# Designing a nanobody against a SWIM-type domain-containing protein

The target is a SWIM-type domain-containing protein, and the sequence shown may be one domain of it.

Target sequence: MQEKLKKAKKLVREGKVKIDLISRARIYFQVEGESEVHTVILDRERNRWSCDCAYFALKEKECSHILAAKIFLKKNLRK

Starting nanobody: QVQLVESGGGLVQAGGSLTLSCVASGRSISDYAMGWFRQAPGKEREFVAAISGRGGTTNYADSVKGRFTISRDDAKNTVYLQMNSLKPEETAVYYCAAMERIRPVDDADDYDYWGQGTQVTVSS

This is the structural model for those sequences.
Amino acid sequence: MQEKLKKAKKLVREGKVKIDLISRARIYFQVEGESEVHTVILDRERNRWSCDCAYFALKEKECSHILAAKIFLKKNLRK
Amino acid sequence: QVQLVESGGGLVQAGGSLTLSCVASGRSISDYAMGWFRQAPGKEREFVAAISGRGGTTNYADSVKGRFTISRDDAKNTVYLQMNSLKPEETAVYYCAAMERIRPVDDADDYDYWGQGTQVTVSS
Repeated sequence: MQEKLKKAKKLVREGKVKIDLISRARIYFQVEGESEVHTVILDRERNRWSCDCAYFALKEKECSHILAAKIFLKKNLRK
Repeated sequence: QVQLVESGGGLVQAGGSLTLSCVASGRSISDYAMGWFRQAPGKEREFVAAISGRGGTTNYADSVKGRFTISRDDAKNTVYLQMNSLKPEETAVYYCAAMERIRPVDDADDYDYWGQGTQVTVSS
């Protein structure tokens, strides 16, 4: 938990999170990891997050990339 | 200003294939999301496919998923739509569109620039 949060905050601080594409149903993020760029998806209709990284693929649990995208979105969301 | 010109339309038999091209001029489109829409007579313009700038993330209408492929070649300032297994109900004018700022790509109202369109006719 603390380690994931530290990693996620660092990714956001270093400008490694961006929104790549939006549709009415989904928001697609790109998150730069140490060796690869990962796609994080928010499915707005189901309120579900996913990531193409190995951790998420194996565990289906929140990775640091998803957490970074959540932090980024909260900081940049406006209505 | 960006000008978009579509080409590659024509008459094709059902089950056939066509590739549409959209060439942009005036500015590089490498940072723009690009979309394809279509409009059949008497219908509203409908979303077909979109591709993100730089990242190559794609989004498709459910009706074309698995049969159509959007791609881009930023060196040629060009976007493509590969259409396979075409159906007669896909007869329409196909339009290329460009979006400068990130907004929902499946909403035609959010696109800033539009081409004149290319006719695709799928015969049974």

Nothing described here was made or tested in a laboratory: the structures are computed, and every statement about binding is a prediction.

## G55H, N59K, R103D and V105F

The first design made four replacements in the starting nanobody, the first parent: G55H and N59K in CDR2, R103D and V105F in CDR3. Predicted binding was much weaker, so the parent stayed. In it, N59 hydrogen-bonded to target Y28, while V105 packed on target L21 and paired backbone to backbone with target I22. G55 and R103 made only light contacts. The model could not place the new design with confidence, so its contacts are unknown. Phenylalanine is much larger than valine and may not have fitted at 105, but the four changes can't be separated.

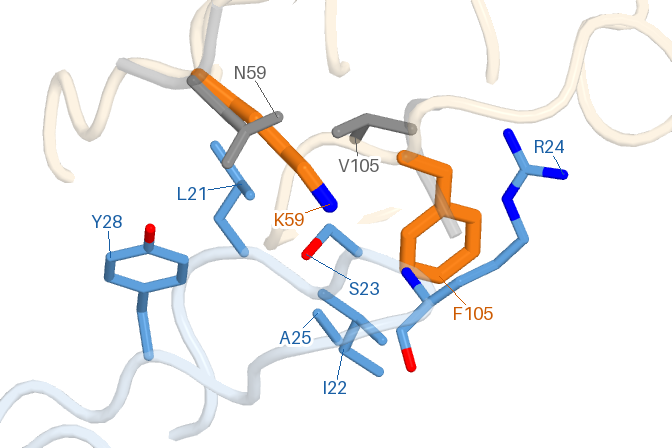
V105F and N59K laid onto the parent's pose, near target residues L21, I22 and Y28, with old side chains in gray, new ones in orange and the target in blue. Here and below, any dashes link polar atoms that lie close in one sampled model; some don't hold up in repeat predictions, and the text doesn't count them.

## T57S and P104Y

This design paired T57S in CDR2 with P104Y in CDR3. Predicted binding was stronger, and both replacements were carried forward. T57 had hydrogen-bonded to target D20 and packed on target L21 and Y28. S57 kept those contacts and added hydrogen bonds to target Q30 and, through its own backbone, to D20. P104 had packed on target S23; Y104 reached I22 as well. A salt bridge between binder D106 and target R24 disappeared. The wider set of contacts probably outweighed that loss, though the two replacements were not tried apart.

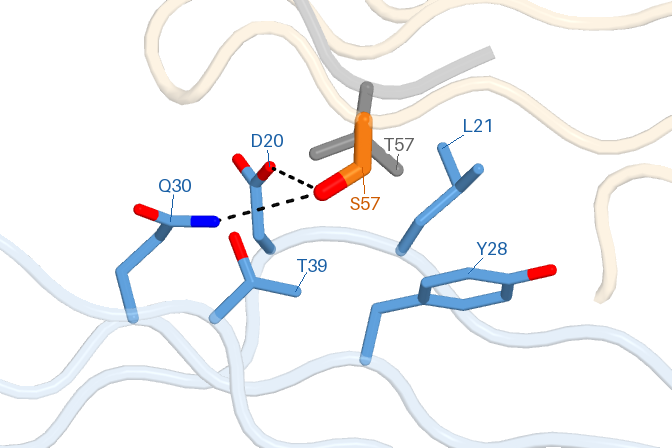
T57S beside target residues D20, L21, Y28 and Q30.

## A50M, T58V, R103L and Y104W

Here A50M and T58V changed CDR2, while R103L and Y104W changed CDR3. The design scored far below the parent in predicted binding, and none of it was kept. Y104 had been packing on target I22 and S23; the other three residues touched the target only lightly, A50 at L21, T58 at L21 and Y28, and R103 at I22. No reliable pose emerged for the new version. Methionine and tryptophan are both bulkier than the residues they replaced, so crowding is a possible cause, but without a dependable pose it can't be confirmed.

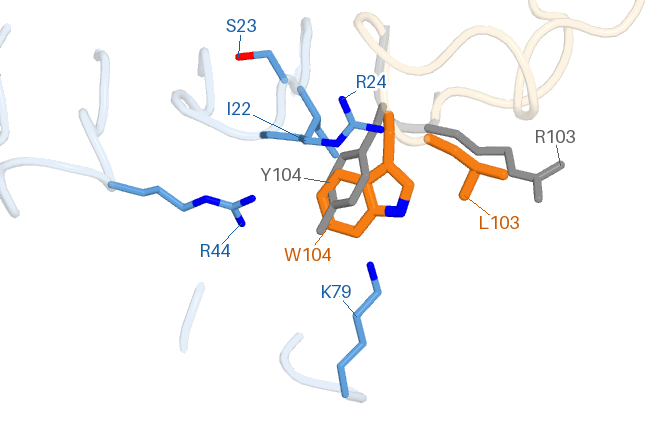
Y104W and R103L laid onto the parent's pose, near target residues I22, S23 and R24.

## R54K, G55Y, G56Y and T58N

All four replacements fell in CDR2: R54K, G55Y, G56Y and T58N. Predicted binding was about level with the parent, which therefore stayed in place. G55 had only brushed target D20 and Q30, whereas Y55 packed on both and on target V37. N58 gained a backbone hydrogen bond to target Y28. Positions 54 and 56 still made just slight contact with D20. The added contacts brought no predicted gain, and the pose doesn't show why.

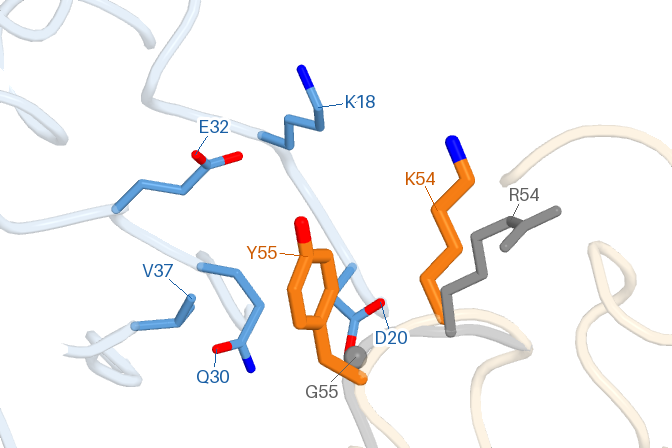
G55Y and R54K near target residues D20, Q30 and V37.

## I102Y and R103Y

Two neighbors in CDR3 became tyrosine: I102Y and R103Y. Predicted binding fell sharply, and the parent was retained. I102 had packed its greasy side chain on target I19, D20 and I22, while R103 lightly touched I22. The altered loop had no trustworthy placement. Tyrosine is larger and more polar than isoleucine, which may suit this mostly aliphatic patch less well, although R103Y could have contributed too.

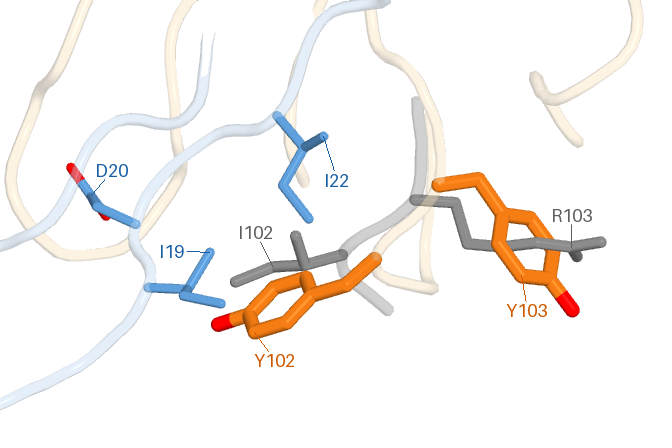
I102Y and R103Y near target residues I19, D20 and I22.

## S57D and N59G

This design put an acid and a glycine into CDR2, through S57D and N59G. It was predicted to bind more weakly than the parent, so neither was adopted. S57 had hydrogen-bonded to target D20 and Q30. D57 kept the backbone hydrogen bond to D20, but lost the side chain's hydrogen bonds and brought a second negative charge close to D20. G59 gave up N59's hydrogen bond to target Y28 and its packing there. Charge repulsion at D20 is a likely part of the loss, with the missing N59 side chain another.

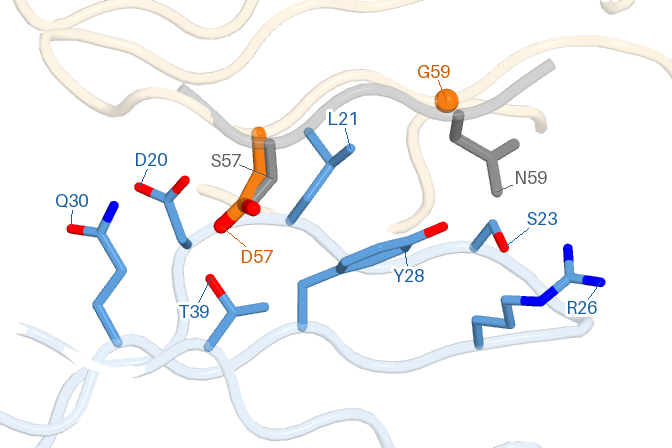
S57D and N59G near target residues D20, Y28 and Q30.

## I51L, G56I, T58N and D106G

Three CDR2 replacements, I51L, G56I and T58N, were joined by D106G in CDR3. The outcome was much weaker predicted binding, and the parent remained. The CDR2 replacements changed little at their own positions, all of them light contacts. D106, by contrast, had packed on target S23 and R24 and hydrogen-bonded to R24, and G106 kept no steady contact. Losing an acidic side chain beside a positively charged arginine probably hurt. S57's hydrogen bond to target Q30 and N59's packing on Y28 also went.

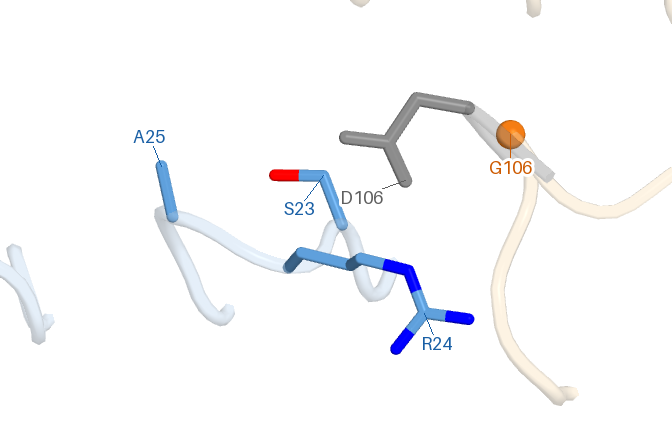
D106G near target residues S23 and R24.

## G56R and I102L

G56R in CDR2 came with I102L in CDR3. This design scored above the parent in predicted binding and became the new parent. R56 touched target D20 and Q30 lightly, where G56 had touched only D20. L102 held on to target I19 and I22 and packed on L21 in place of D20. Leucine keeps the greasy character of isoleucine in a different shape, which may have suited this patch, but the pair was tested together.

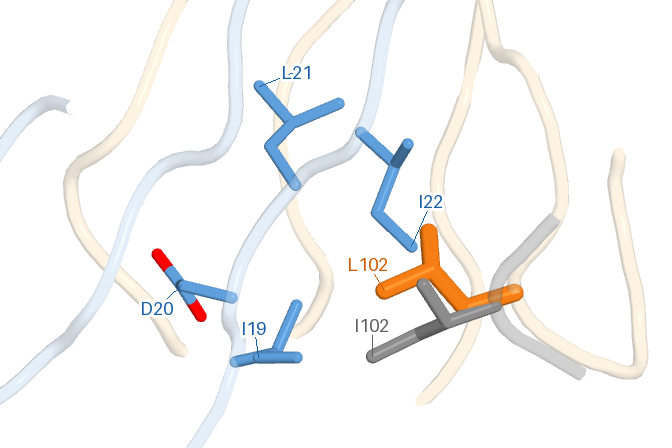
I102L near target residues I19, D20, L21 and I22.

## N59R and D106Y

This design changed one residue in each loop: N59R in CDR2 and D106Y in CDR3. Predicted binding was far weaker, leaving the parent unchanged. N59 had hydrogen-bonded to and packed on target Y28. D106 had packed on target S23 and R24, with its side chain hydrogen-bonded to R24's backbone. No dependable pose was found for the new pair. D106Y removes a negative charge from beside R24, a plausible cost, while N59R's share is unknown.

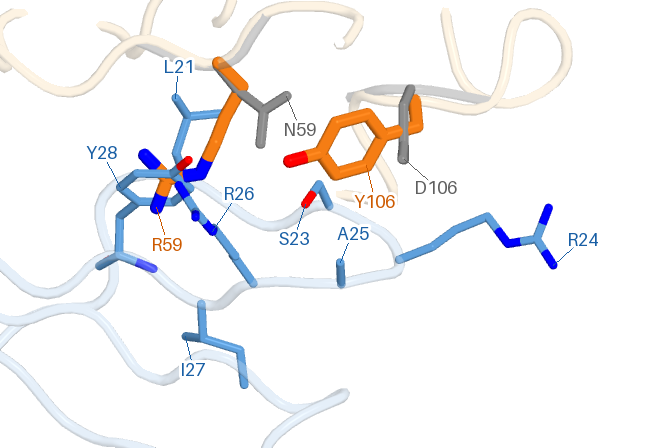
N59R and D106Y laid onto the parent's pose, near target residues S23, R24 and Y28.

## R54S, R103L, D109E and D112N

R54S in CDR2 was combined with R103L, D109E and D112N in CDR3. Predicted binding was stronger, and all four were carried forward. R54 had made no steady contact in the parent; S54 hydrogen-bonded to target D20. L103 touched target I22 as lightly as R103 had, and positions 109 and 112 stayed clear of the target. The new hydrogen bond is the most visible candidate for the gain, but the other three replacements may have helped.

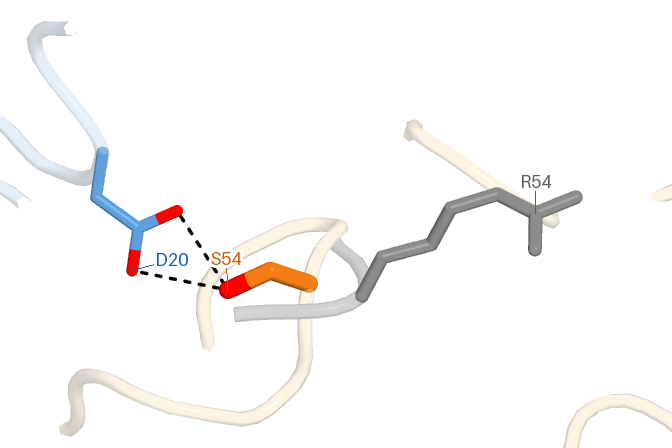
R54S beside target residue D20.

## S54R and S57V

S54R restored the arginine at 54, and S57V put a greasy side chain at 57. The design was predicted to bind less well than the parent, which was kept. S54's hydrogen bond to target D20 vanished, as did those from S57 to D20 and Q30. V57 still packed on D20, L21 and Y28, and binder R56 gained a salt bridge with D20. Valine's side chain cannot hydrogen-bond, so the lost polar contacts probably outweighed that gain.

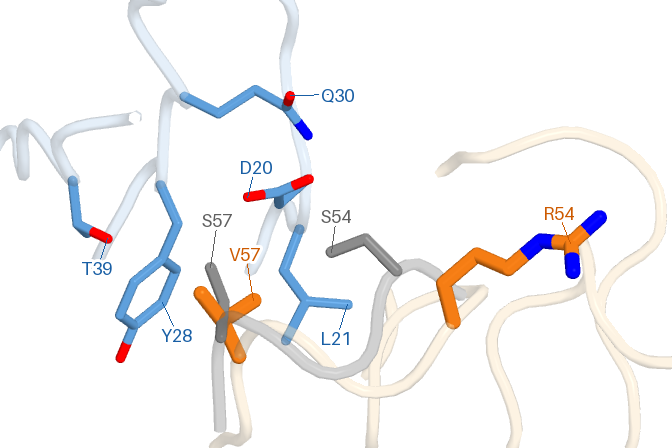
S57V and S54R near target residues D20, L21, Y28 and Q30.

## S57M, T58V, L103M and D107Q

CDR2 took S57M and T58V, and CDR3 took L103M and D107Q. The design fell far below the parent in predicted binding and was set aside. M57 packed on target D20, L21, Y28 and T39 but made none of S57's hydrogen bonds. Q107 packed on target R24, where D107 had formed a salt bridge. N59 also lost its contacts with target Y28. Trading polar and charged contacts for packing looks unfavorable here, though no single replacement can be blamed.

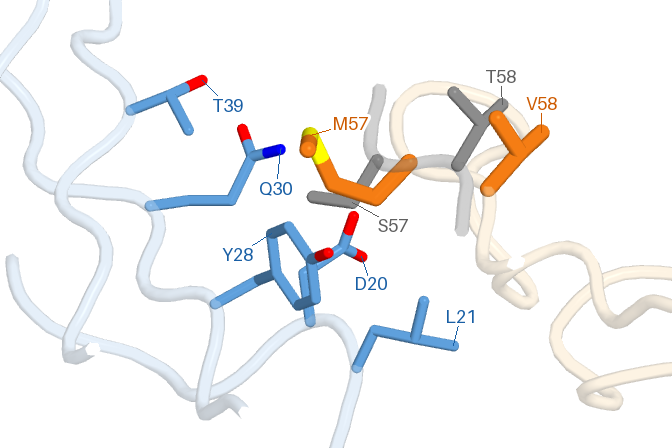
S57M and T58V near target residues D20, L21, Y28 and T39.

## S54R and V105L

S54R returned, this time with V105L in CDR3. Predicted binding was much weaker, so the parent held. V105 had packed on target L21 and S23 while its backbone paired with that of I22. The model gave no confident placement for the new design. Leucine is only slightly larger than valine, yet this may be a tight spot; S54R may also have contributed.

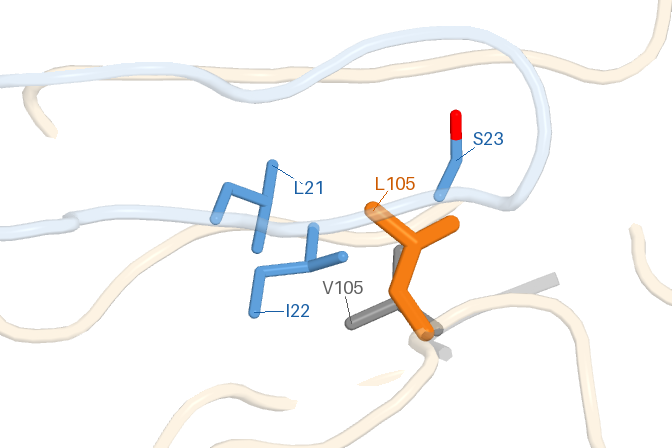
V105L near target residues L21, I22 and S23.

## R56G, L102I, L103R and Y104E

R56G, L102I and L103R each restored a starting residue, while Y104E was new. Predicted binding dropped steeply, and the parent was unchanged. G56 lost R56's packing on target Q30 and V37, and I102 no longer packed on L21. E104 gave up Y104's contact with target I22 but packed on S23 and R24 and formed a salt bridge with R44. That salt bridge evidently did not compensate for the combined losses in the prediction.

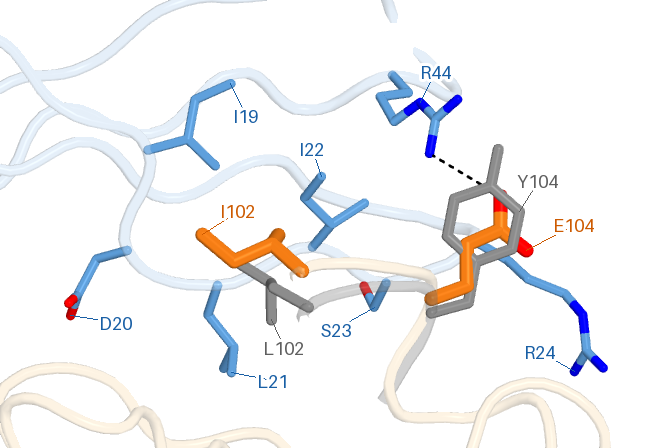
L102I and Y104E near target residues I19, L21, I22 and R44.

## Y32M and M99L

Y32M in CDR1 and M99L in CDR3 lie away from the target. Predicted binding was practically unchanged, and the parent stayed. Neither position made steady contact before or after. Elsewhere, binder Y104 gained packing on target R24 while L102 lost packing on L21, with no clear net effect.

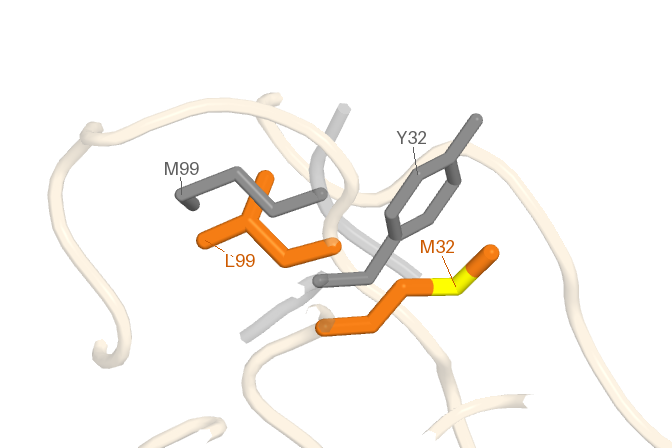
Y32M and M99L, with no target residue close enough to be drawn.

## S30R and D31G

Both replacements, S30R and D31G, were in CDR1. The design scored about even with the parent and was not adopted. Neither position made steady contact with the target before or after, which fits the flat result.

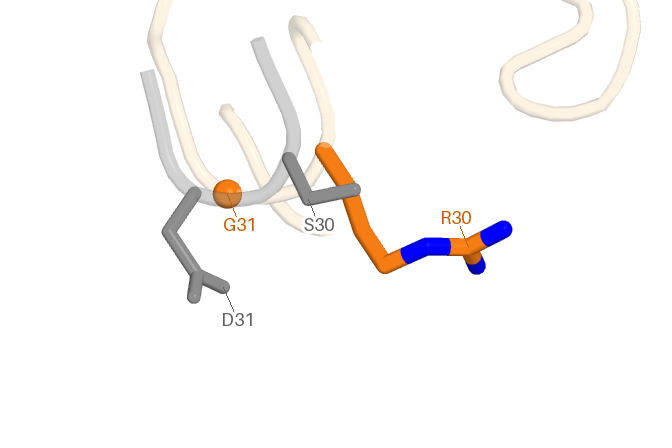
S30R and D31G, with no target residue close enough to be drawn.

## The overall best

The best design was the parent formed by R54S, R103L, D109E and D112N, on top of T57S, P104Y, G56R and I102L. Its predicted binding was far stronger than the starting nanobody's, with moderate confidence in the interface.

Final nanobody: QVQLVESGGGLVQAGGSLTLSCVASGRSISDYAMGWFRQAPGKEREFVAAISGSGRSTNYADSVKGRFTISRDDAKNTVYLQMNSLKPEETAVYYCAAMERLLYVDDAEDYNYWGQGTQVTVSS

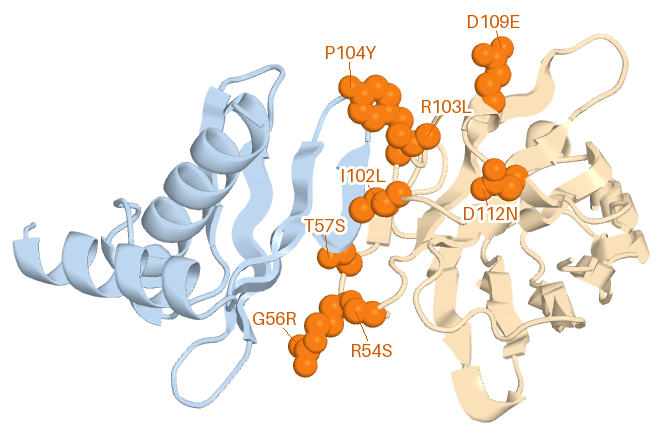
The whole final complex, with the target in pale blue, the nanobody in pale orange and the side chains that differ from the start as orange spheres.

## What this target wants from a binder

The predictions favor a CDR2 that offers small, polar side chains to target D20, Q30 and Y28. Serine at 57 is the best supported: aspartate, valine and methionine there all came with weaker predicted binding. Asparagine suits 59, where lysine, glycine and arginine all appeared in weaker designs. Serine at 54 looks useful, since both returns to arginine scored lower, though each had a partner.

In CDR3, the predictions favor an aliphatic residue at 102, leucine in the best design, against target I19, L21 and I22. They favor compact valine at 105, tyrosine at 104, and acids at 106 and 107 facing target R24. The cases for 104 and 107 rest on mixed designs and are less certain.

What to avoid, on these predictions, is a negative charge at 57 near D20, a larger side chain at 105, and the loss of the acid at 106. Extra contact alone is a poor guide: tyrosine at 55 added packing without a predicted gain. The replacements tried at 30, 31, 32 and 99, away from the target, made little difference.